# Fitting a helical minibinder to a bacterial HPt domain

A helical protein surface poses a problem of both shape and chemistry. The site considered here, on a bacterial HPt domain-containing protein, mixes small alanines and glycines with greasy leucines and with charged or polar side chains. A binder must cover the nonpolar parts without crowding them or stranding polar groups away from water.

The target sequence is: MTENNSSTGHPFRIIEVRNNLKNKASRQEGISPKEAIEKAEARVADLAEEYDTRLKDDIEQLRELSSQISTQPVETWQKPLLRLVHDMEGQAGVFGFEIISFVSGSAGRVLEHAPPDHPKYLATIEAHCDAIFLVYNQKIRGDGGSAGRALVRGLKATADTCVPPAHDRRAQLRQQQEREAAAGGNDSGRR

The starting design, a 64-residue minibinder, is: MTEKEREVAERIERGIREGAELIEKLRDLLAGNSDAAEEIDDAFADVFLTLLREANEAAIASLN

Co-folded model of the target and the binder:
């Protein structure tokens, strides 16, 4: 049985990436070890620059979407925001921002599963966005230690107050479908 | 104080302010759920804000 394949608790570090590339380059190329190392380091720097640019762009898009939360109907920003945090959940950890990855996953739960008319819906989503901005702007990499883990637990707890438990979601969907059918719009021979 | 030191101090001071605001929002959001509220207690808030203040002081000291 395979455990978690993503390495948690390892911050993105240039030294660690360089060491992995040194090992790979030495085994796979017949050029001098020094030349192989230099080429690998240049490739790592190029990749790191590309990923840093992507996260920066995501944060700028998050800032734009989060500004709409209090000023625009939910339908305007909810799906774009869900798509954005879903992407950040999958990618921010690769850039060494594990807190952003965890917070993005928690925000995605709220966006996807919480009823938008819940009285804490908007404020919960705003708190998740604020946490992402804080972590990125302060360059808090890795899991942030005990303080970072406590922040993530606190945000997940706010999501838990809005999001129905998983097995209750299925029951709620059945009840909603039943209510909609009883309200008289259905086709199933109840005419 | 150099321009780099000022820039670092301002970033961290903004982070401490924004962190305190975030923690207050979390406490408000959890105020009706006693189990969840215990996870965001005063000790967590003090630890997080203290770590941010210490980082600010250390960053300024390391620049000079």
């Amino acid at each position: 049985m395979t455990e978690n394949n993503s390495s948690t608790g390892h911050p993105f570090r240039i030294i660690e990436v360089r060491n992995n590339l040194k090992n790979k380059a030495s085994r796979q190329e017949g050029i001098s070890p020094k030349e192989a190392i230099e080429k690998a380091e240049a490739r790592v720097a190029d990749l790191a620059e590309e990923y840093d640019t992507r996260l920066k762009d995501d944060i700028e898009q998050l800032r734009e979407l989060s500004s709409q939360i209090s000023t625009q109907p939910v339908e305007t920003w909810q799906k774009p925001l869900l798509r954005l945090v879903h992407d950040m959940e999958g990618q921010a950890g690769v850039f060494g921002f594990e807190i952003i990855s965890f917070v993005s996953g928690s925000a995605g739960r709220v966006l996807e599963h919480a009823p938008p008319d819940h009285p804490k819906y908007l404020a919960t989503i705003e708190a998740h966005c604020d946490a992402i901005f804080l972590v990125y702007n302060q360059k808090i990499r890795g899991d942030g230690g005990s303080a970072g883990r406590a922040l993530v637990r606190g945000l997940k707890a706010t999501a838990d107050t809005c999001v129905p438990p998983a097995h209750d979601r299925r029951a709620q969907l059945r009840q909603q479908q039943e209510r909609e059918a009883a309200a008289g719009g259905n086709d199933s021979g109840r005419r | 104080m150099t321009e780099k030191e000022r820039e670092v101090a301002e970033r961290i001071e903004r982070g401490i302010r924004e962190g305190a605001e975030l923690i207050e929002k979390l406490r408000d959001l959890l105020a009706g759920n006693s189990d969840a509220a215990e996870e965001i207690d005063d000790a967590f808030a003090d630890v997080f804000l203290t770590l941010l203040r210490e980082a600010n002081e250390a960053a300024i000291a390391s620049l000079n």

All structures and binding effects described here come from computation, and none has been measured. Each mutant is made from the best design so far and compared with it. Every change is in the binder, and residues numbered above 100 belong to the target.

At the start, the binder's helix 1 lays Leu22, Leu26, Leu29 and Leu30 against the target, while Lys25 forms a salt bridge with Asp130. Helix 2 contributes Ile40, Phe44, Phe48 and Leu51.

## Helix 1 opposite target Leu134

The first mutant changes glycine 19 to glutamate and alanine 43 to asparagine, and it is predicted to bind far more loosely. Gly19 originally grazes the target's Leu134, while Ala43 has no lasting contact. The mutant cannot be placed reliably on the target, so its contacts are unknown. A carboxylate forced against a leucine would be costly, although either change could contribute.

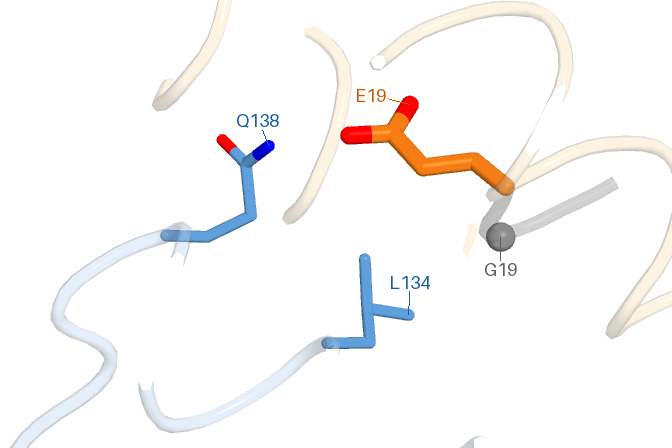
Glycine 19 to glutamate near target Leu134 and Gln138, with the old side chain gray, the new one orange and target residues blue. Each close-up shows one of several predicted models, with close polar atoms joined by dashes; the description keeps to bonds found in a majority of the models.

A mutant pairing glycine 19 to glutamate with asparagine 33 to alanine is expected to associate far less readily. Asn33, in the binder's loop, only brushes Thr161, and again no dependable bound arrangement emerges. Glutamate 19 is common to both mutants, which makes it the likelier cause.

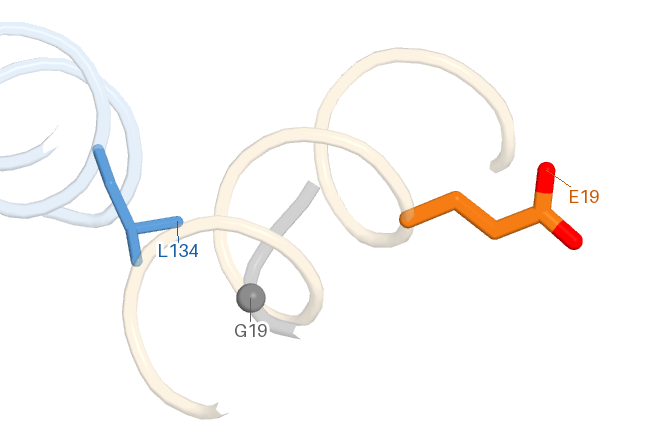
Glycine 19 to glutamate beside target Leu134, with the mutant overlaid on the earlier design's pose.

Relative to the best design so far, glycine 15 to aspartate with glutamate 18 to proline is predicted to bind much worse. Both original residues lightly touch Leu134, and Gly15 also skims Gln138. Asp15 hydrogen-bonds to Gln138, whereas Pro18 makes no stable contact. The binder shifts, gaining a salt bridge from Glu39 to Arg153 but losing the backbone hydrogen bond between Arg11 and Gln138, along with some packing by Leu29 and Phe44. Proline lacks the amide hydrogen a helix needs, so distortion of helix 1 is a plausible explanation.

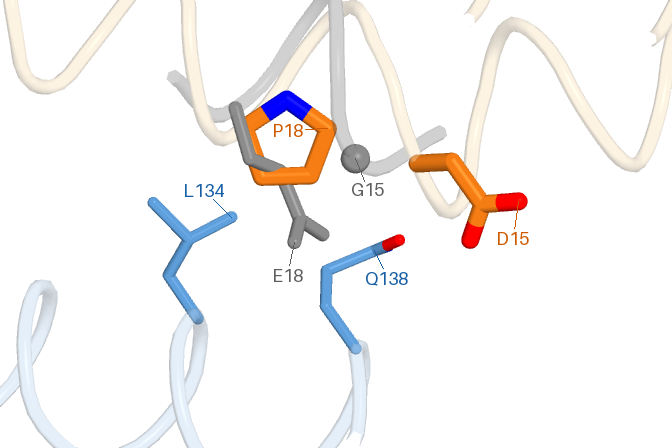
Glycine 15 to aspartate and glutamate 18 to proline, with target Leu134 and Gln138.

Changing glycine 19 to valine alone gives a looser predicted complex. Valine turns a glancing contact with Leu134 into real packing, which looks attractive on chemical grounds. The result suggests that there is little room here even for a nonpolar side chain, and that glycine lets the helix approach closely.

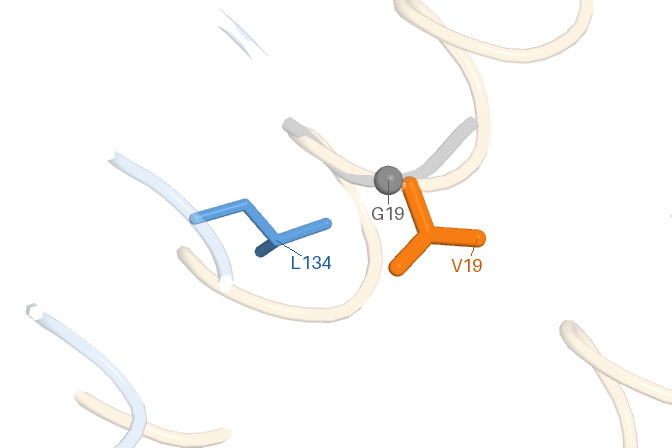
Glycine 19 to valine beside target Leu134.

The mutant carrying glutamate 18 to leucine and glycine 19 to isoleucine is expected to associate less readily. Both new side chains press against Leu134, and Leu18 also reaches Asn137. The binder moves, bringing Glu39 and Ala43 onto the target but separating Leu26 from Leu155, Phe44 from Ala150 and Phe48 from Leu134. Added bulk seems to buy local contact at the expense of packing elsewhere. The starting design remains the best so far.

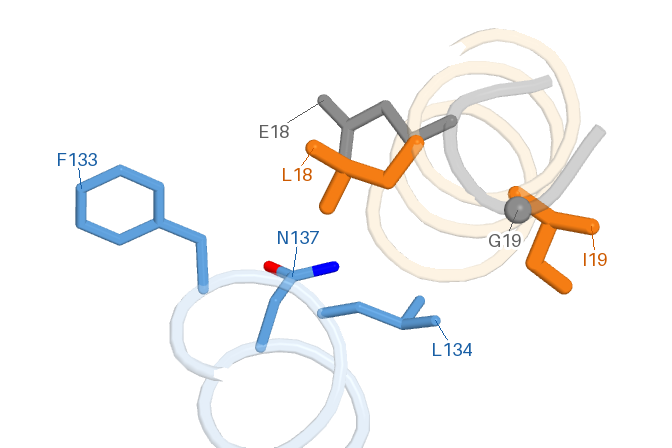
Glutamate 18 to leucine and glycine 19 to isoleucine, with target Phe133, Leu134 and Asn137.

## The surface from target Ala147 to Leu155

Compared with that design, alanine 43 to asparagine with valine 47 to glycine is predicted to bind better. Neither original helix 2 residue keeps a contact with the target. Now Asn43 brushes Ser146, Ala147 and Ala150, and Gly47 just reaches Ala147. Glu39 gains a salt bridge with Arg153 and Leu52 meets Gln138, while Phe44 leaves Ala150. Removing the valine may let helix 2 settle closer, though the two changes cannot be separated. Both are carried forward, and the tolerance of Asn43 here casts further suspicion on glutamate 19 in the first mutant.

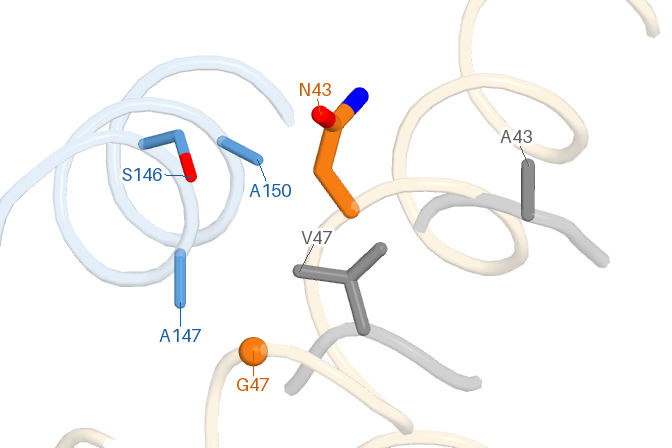
Valine 47 to glycine and alanine 43 to asparagine, with target Ser146, Ala147 and Ala150.

On this new background, leucine 26 to phenylalanine loosens predicted binding. The leucine rests against the target's Leu155, and the ring extends that contact to Leu151 and Thr158. Binder Leu51 also picks up Ala147. The contacts alone do not explain the loss, but a rigid ring may be too large for this part of the interface.

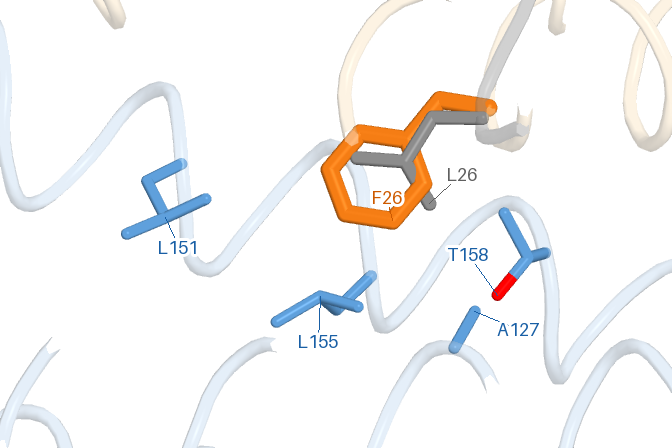
Leucine 26 to phenylalanine among target Ala127, Leu151, Leu155 and Thr158.

With glycine 15 to lysine and leucine 51 to isoleucine, the binder is expected to associate less readily. Lys15 lies against Gln138 and makes a backbone hydrogen bond with it, and Glu18 also bonds to that glutamine, but Arg11 loses its bond there. Ile51 contacts Ala147 in place of the leucine's partners, Ile140 and Gly144. Phe44 and Phe48 gain packing, while Leu22 leaves Ala127. Either the longer side chain at 15 or the altered branching at 51 could disturb the fit.

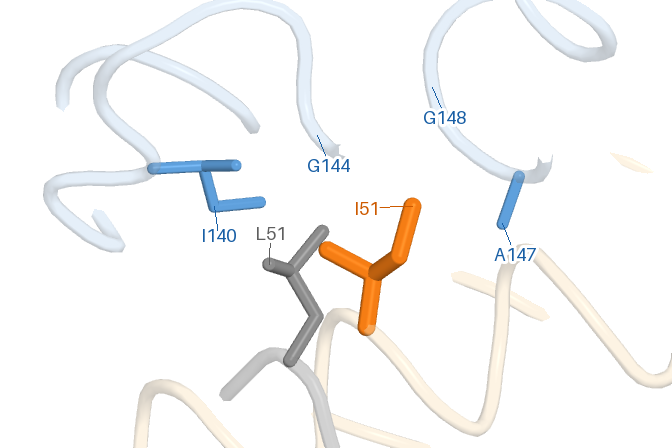
Leucine 51 to isoleucine, with target Ile140, Gly144, Ala147 and Gly148.

## The target helix from Lys120 to Ala131

Against the best design so far, leucine 29 to valine with phenylalanine 44 to tyrosine is predicted to bind far worse. Valine keeps the leucine's packing with Lys120, Ala123 and Thr158, but the backbone hydrogen bond with Lys120 passes to binder Asp28. Tyr44 touches Ala150 instead of Ala147 and Leu151. A shorter side chain at 29 may fill its site poorly, and a hydroxyl at 44 may be unwelcome on a nonpolar surface.

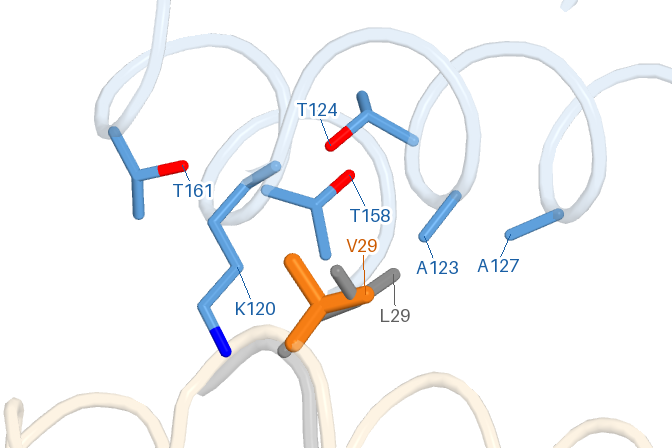
Leucine 29 to valine, with target Lys120, Ala123, Thr124 and Thr158 among its surroundings.

Changing arginine 14 to serine and leucine 22 to tryptophan makes the modelled binding much looser. Ser14 gives up a faint contact with Gln138. Leu22 sits against Ala127, Ala131 and Leu151, whereas tryptophan hydrogen-bonds to the backbone of Ala127 and spreads over Asp130, Ala131, Leu134, Leu151 and Leu155. Helix 2 also gains contacts. The large indole may overfill a site that suits leucine, although the serine could share responsibility.

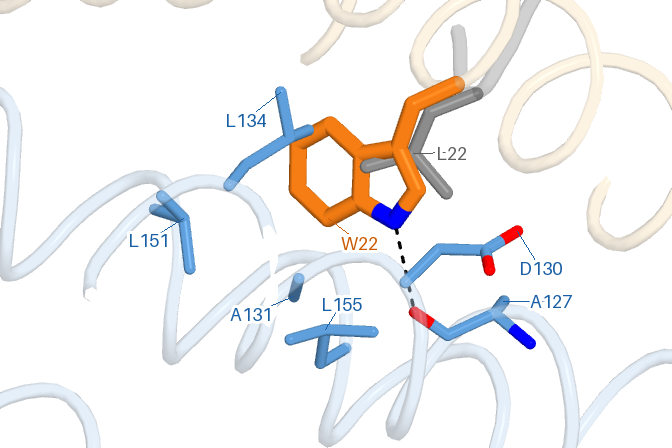
Leucine 22 to tryptophan near target Ala127, Asp130, Ala131 and Leu151, with the old binder overlaid on the new pose.

The mutant with only leucine 22 to tyrosine is expected to associate less readily. Tyrosine retains the leucine's partners, adds Asp130 and hydrogen-bonds to the backbone of Ala127. Glu39, Phe44 and Phe48 gain packing, but Arg11 loses its bond with Gln138. This single change supports the inference that an aromatic ring at 22 costs more in fit than its hydrogen bond repays.

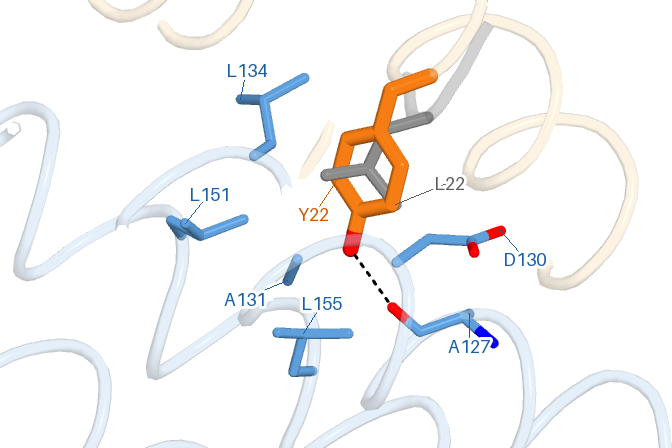
Leucine 22 to tyrosine, with target Ala127, Asp130, Ala131 and Leu151.

Relative to the best design so far, leucine 29 to aspartate with phenylalanine 48 to methionine is predicted to bind far worse. Leu29 normally lies among Lys120, Ala123 and Thr158, and Phe48 covers Leu134 and Ile140. The mutant has no trustworthy placement. Methionine at least remains nonpolar, so the likelier problem is a charge replacing the packed leucine, even with the target's lysine nearby.

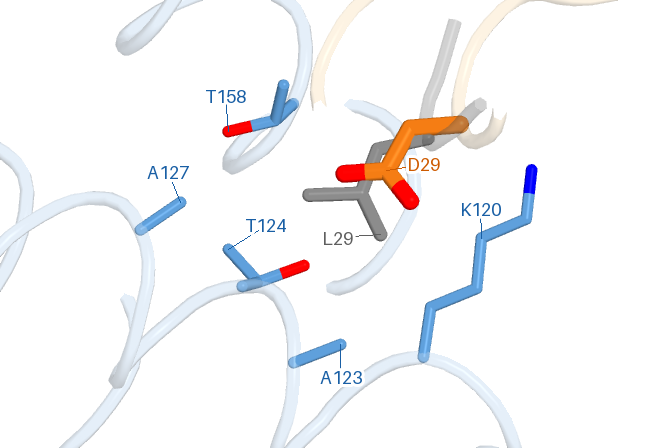
Leucine 29 to aspartate near target Lys120, Ala123 and Thr158, with the mutant overlaid on the earlier design's pose.

## Across the two binder helices

Changing leucine 49 to tyrosine tightens predicted binding. Neither side chain at this helix 2 position keeps contact with the target, and the only gain is Glu39 resting against Ala150. The contacts offer no clear explanation, and the effect may be indirect. Tyr49 joins Asn43 and Gly47 in the best design so far.

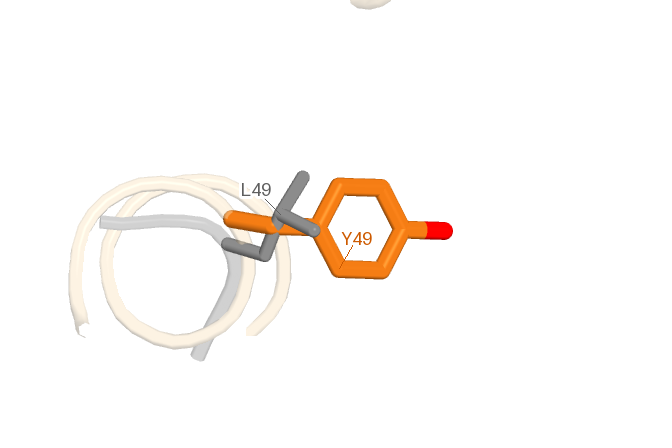
Leucine 49 to tyrosine, with no target residue near enough to be drawn.

The mutant combining leucine 26 to valine with phenylalanine 48 to leucine is expected to associate more readily. Position 26 trades Leu155 for Thr158, while Leu48 keeps the ring's contact with Leu134 and adds Leu151. Leu29 regains Thr124, and Arg11 comes against Lys139 despite their like charges. Glu39 loses both Ala150 and its salt bridge with Arg153, and Ile40 leaves Gly154. Smaller nonpolar side chains may let the helices seat better, consistent with the result for phenylalanine 26, but neither change can claim the gain alone. Both are kept.

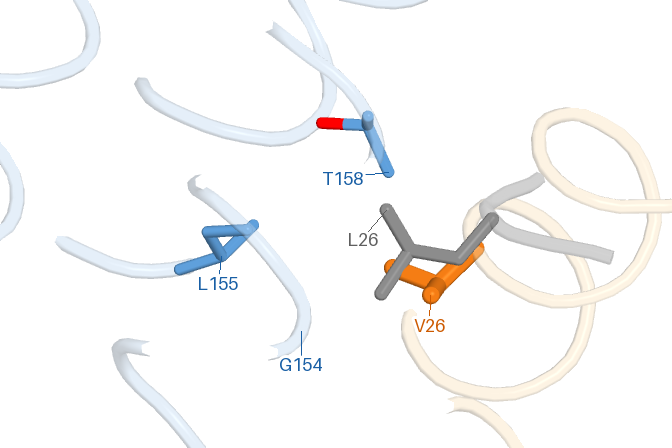
Leucine 26 to valine near target Gly154, Leu155 and Thr158, with the old binder overlaid on the new pose.

Compared with this design, leucine 22 to glutamine with phenylalanine 44 to proline is predicted to bind much worse. Leu22 covers Ala127 and Ala131, and Phe44 by now lies across Leu151, Gly154 and Leu155. No credible complex is obtained for the mutant. Both changes remove nonpolar packing, and the proline may also disrupt helix 2.

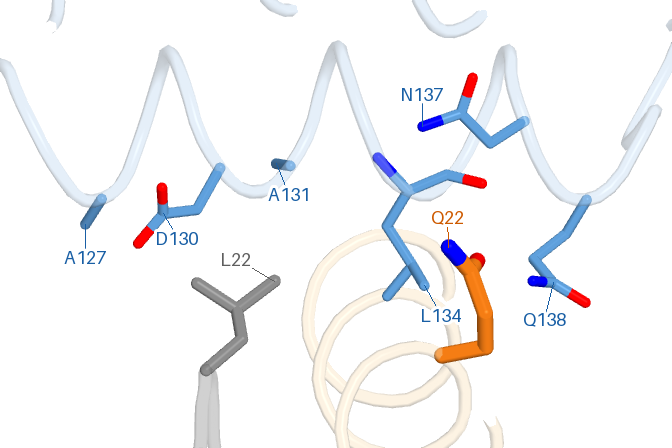
Leucine 22 to glutamine near target Ala127, Asp130 and Ala131, with the mutant overlaid on the earlier design's pose.

Changing leucine 29 to tyrosine gives looser predicted binding. Tyrosine preserves the backbone hydrogen bond with Lys120 and the packing with Lys120, Thr124 and Thr158, but leaves Ala123 and reaches Thr161. It also hydrogen-bonds to Thr124, Thr161 and the backbone of Thr158. Those bonds may merely replace bonds to water, while leucine appears to match the site's shape better than any substitute tried.

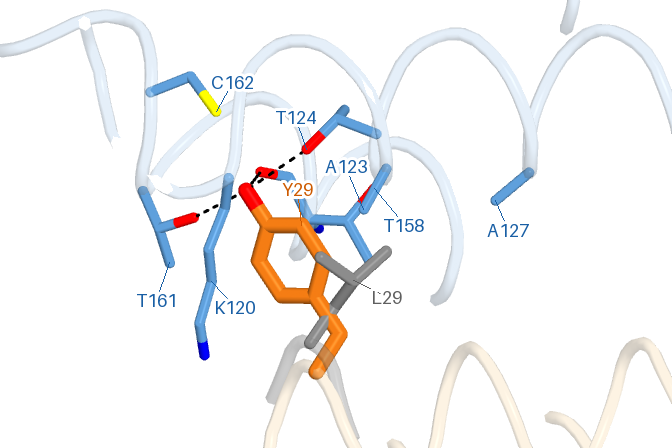
Leucine 29 to tyrosine, with target Lys120, Ala123, Thr124, Thr158 and Thr161.

## The assembled interface

The best design overall carries leucine 26 to valine, alanine 43 to asparagine, valine 47 to glycine, phenylalanine 48 to leucine and leucine 49 to tyrosine. It is predicted to bind far better than the starting design, and its interface is modelled with confidence.

Its sequence is: MTEKEREVAERIERGIREGAELIEKVRDLLAGNSDAAEEIDDNFADGLYTLLREANEAAIASLN

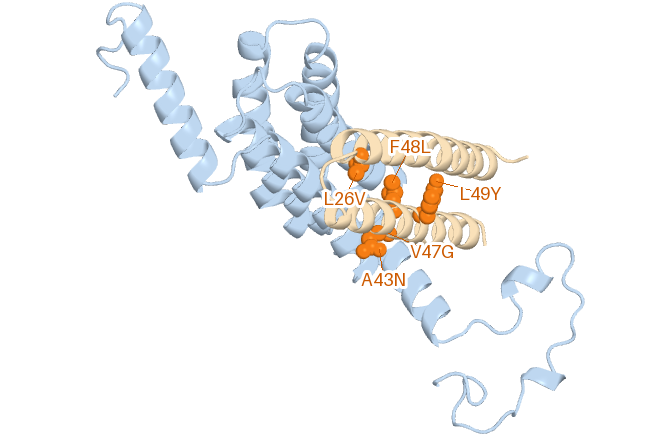
The final complex, with the target pale blue, the binder pale orange and side chains that differ from the start shown as orange spheres.

The predictions favor a nonpolar interface built from side chains of modest size. On helix 1, that means leucine 22 over the target's Ala127 and Ala131, leucine 29 among Lys120, Ala123, Thr124 and Thr158, and Val26 and Leu30 beside Thr158. On helix 2, Phe44 covers Leu151, Gly154 and Leu155, with Ile40 against Arg153 and Ala157. Leucines 48, 51 and 52 together cover the surface around Leu134, Ile140, Ala147 and Leu151. Polar support comes from the salt bridge between Lys25 and Asp130 and from backbone hydrogen bonds linking Arg11 with Gln138 and Leu29 with Lys120.

The predictions also favor glycine at 19, and glycine at 47 together with asparagine at 43, where the binder passes close to the target. They disfavor aromatic rings at 22, 26 and 29 and, with less certainty about the individual changes, charges at 19 or 29 and prolines within the helices. On this surface, a close fit appears to matter more than additional contacts or hydrogen bonds.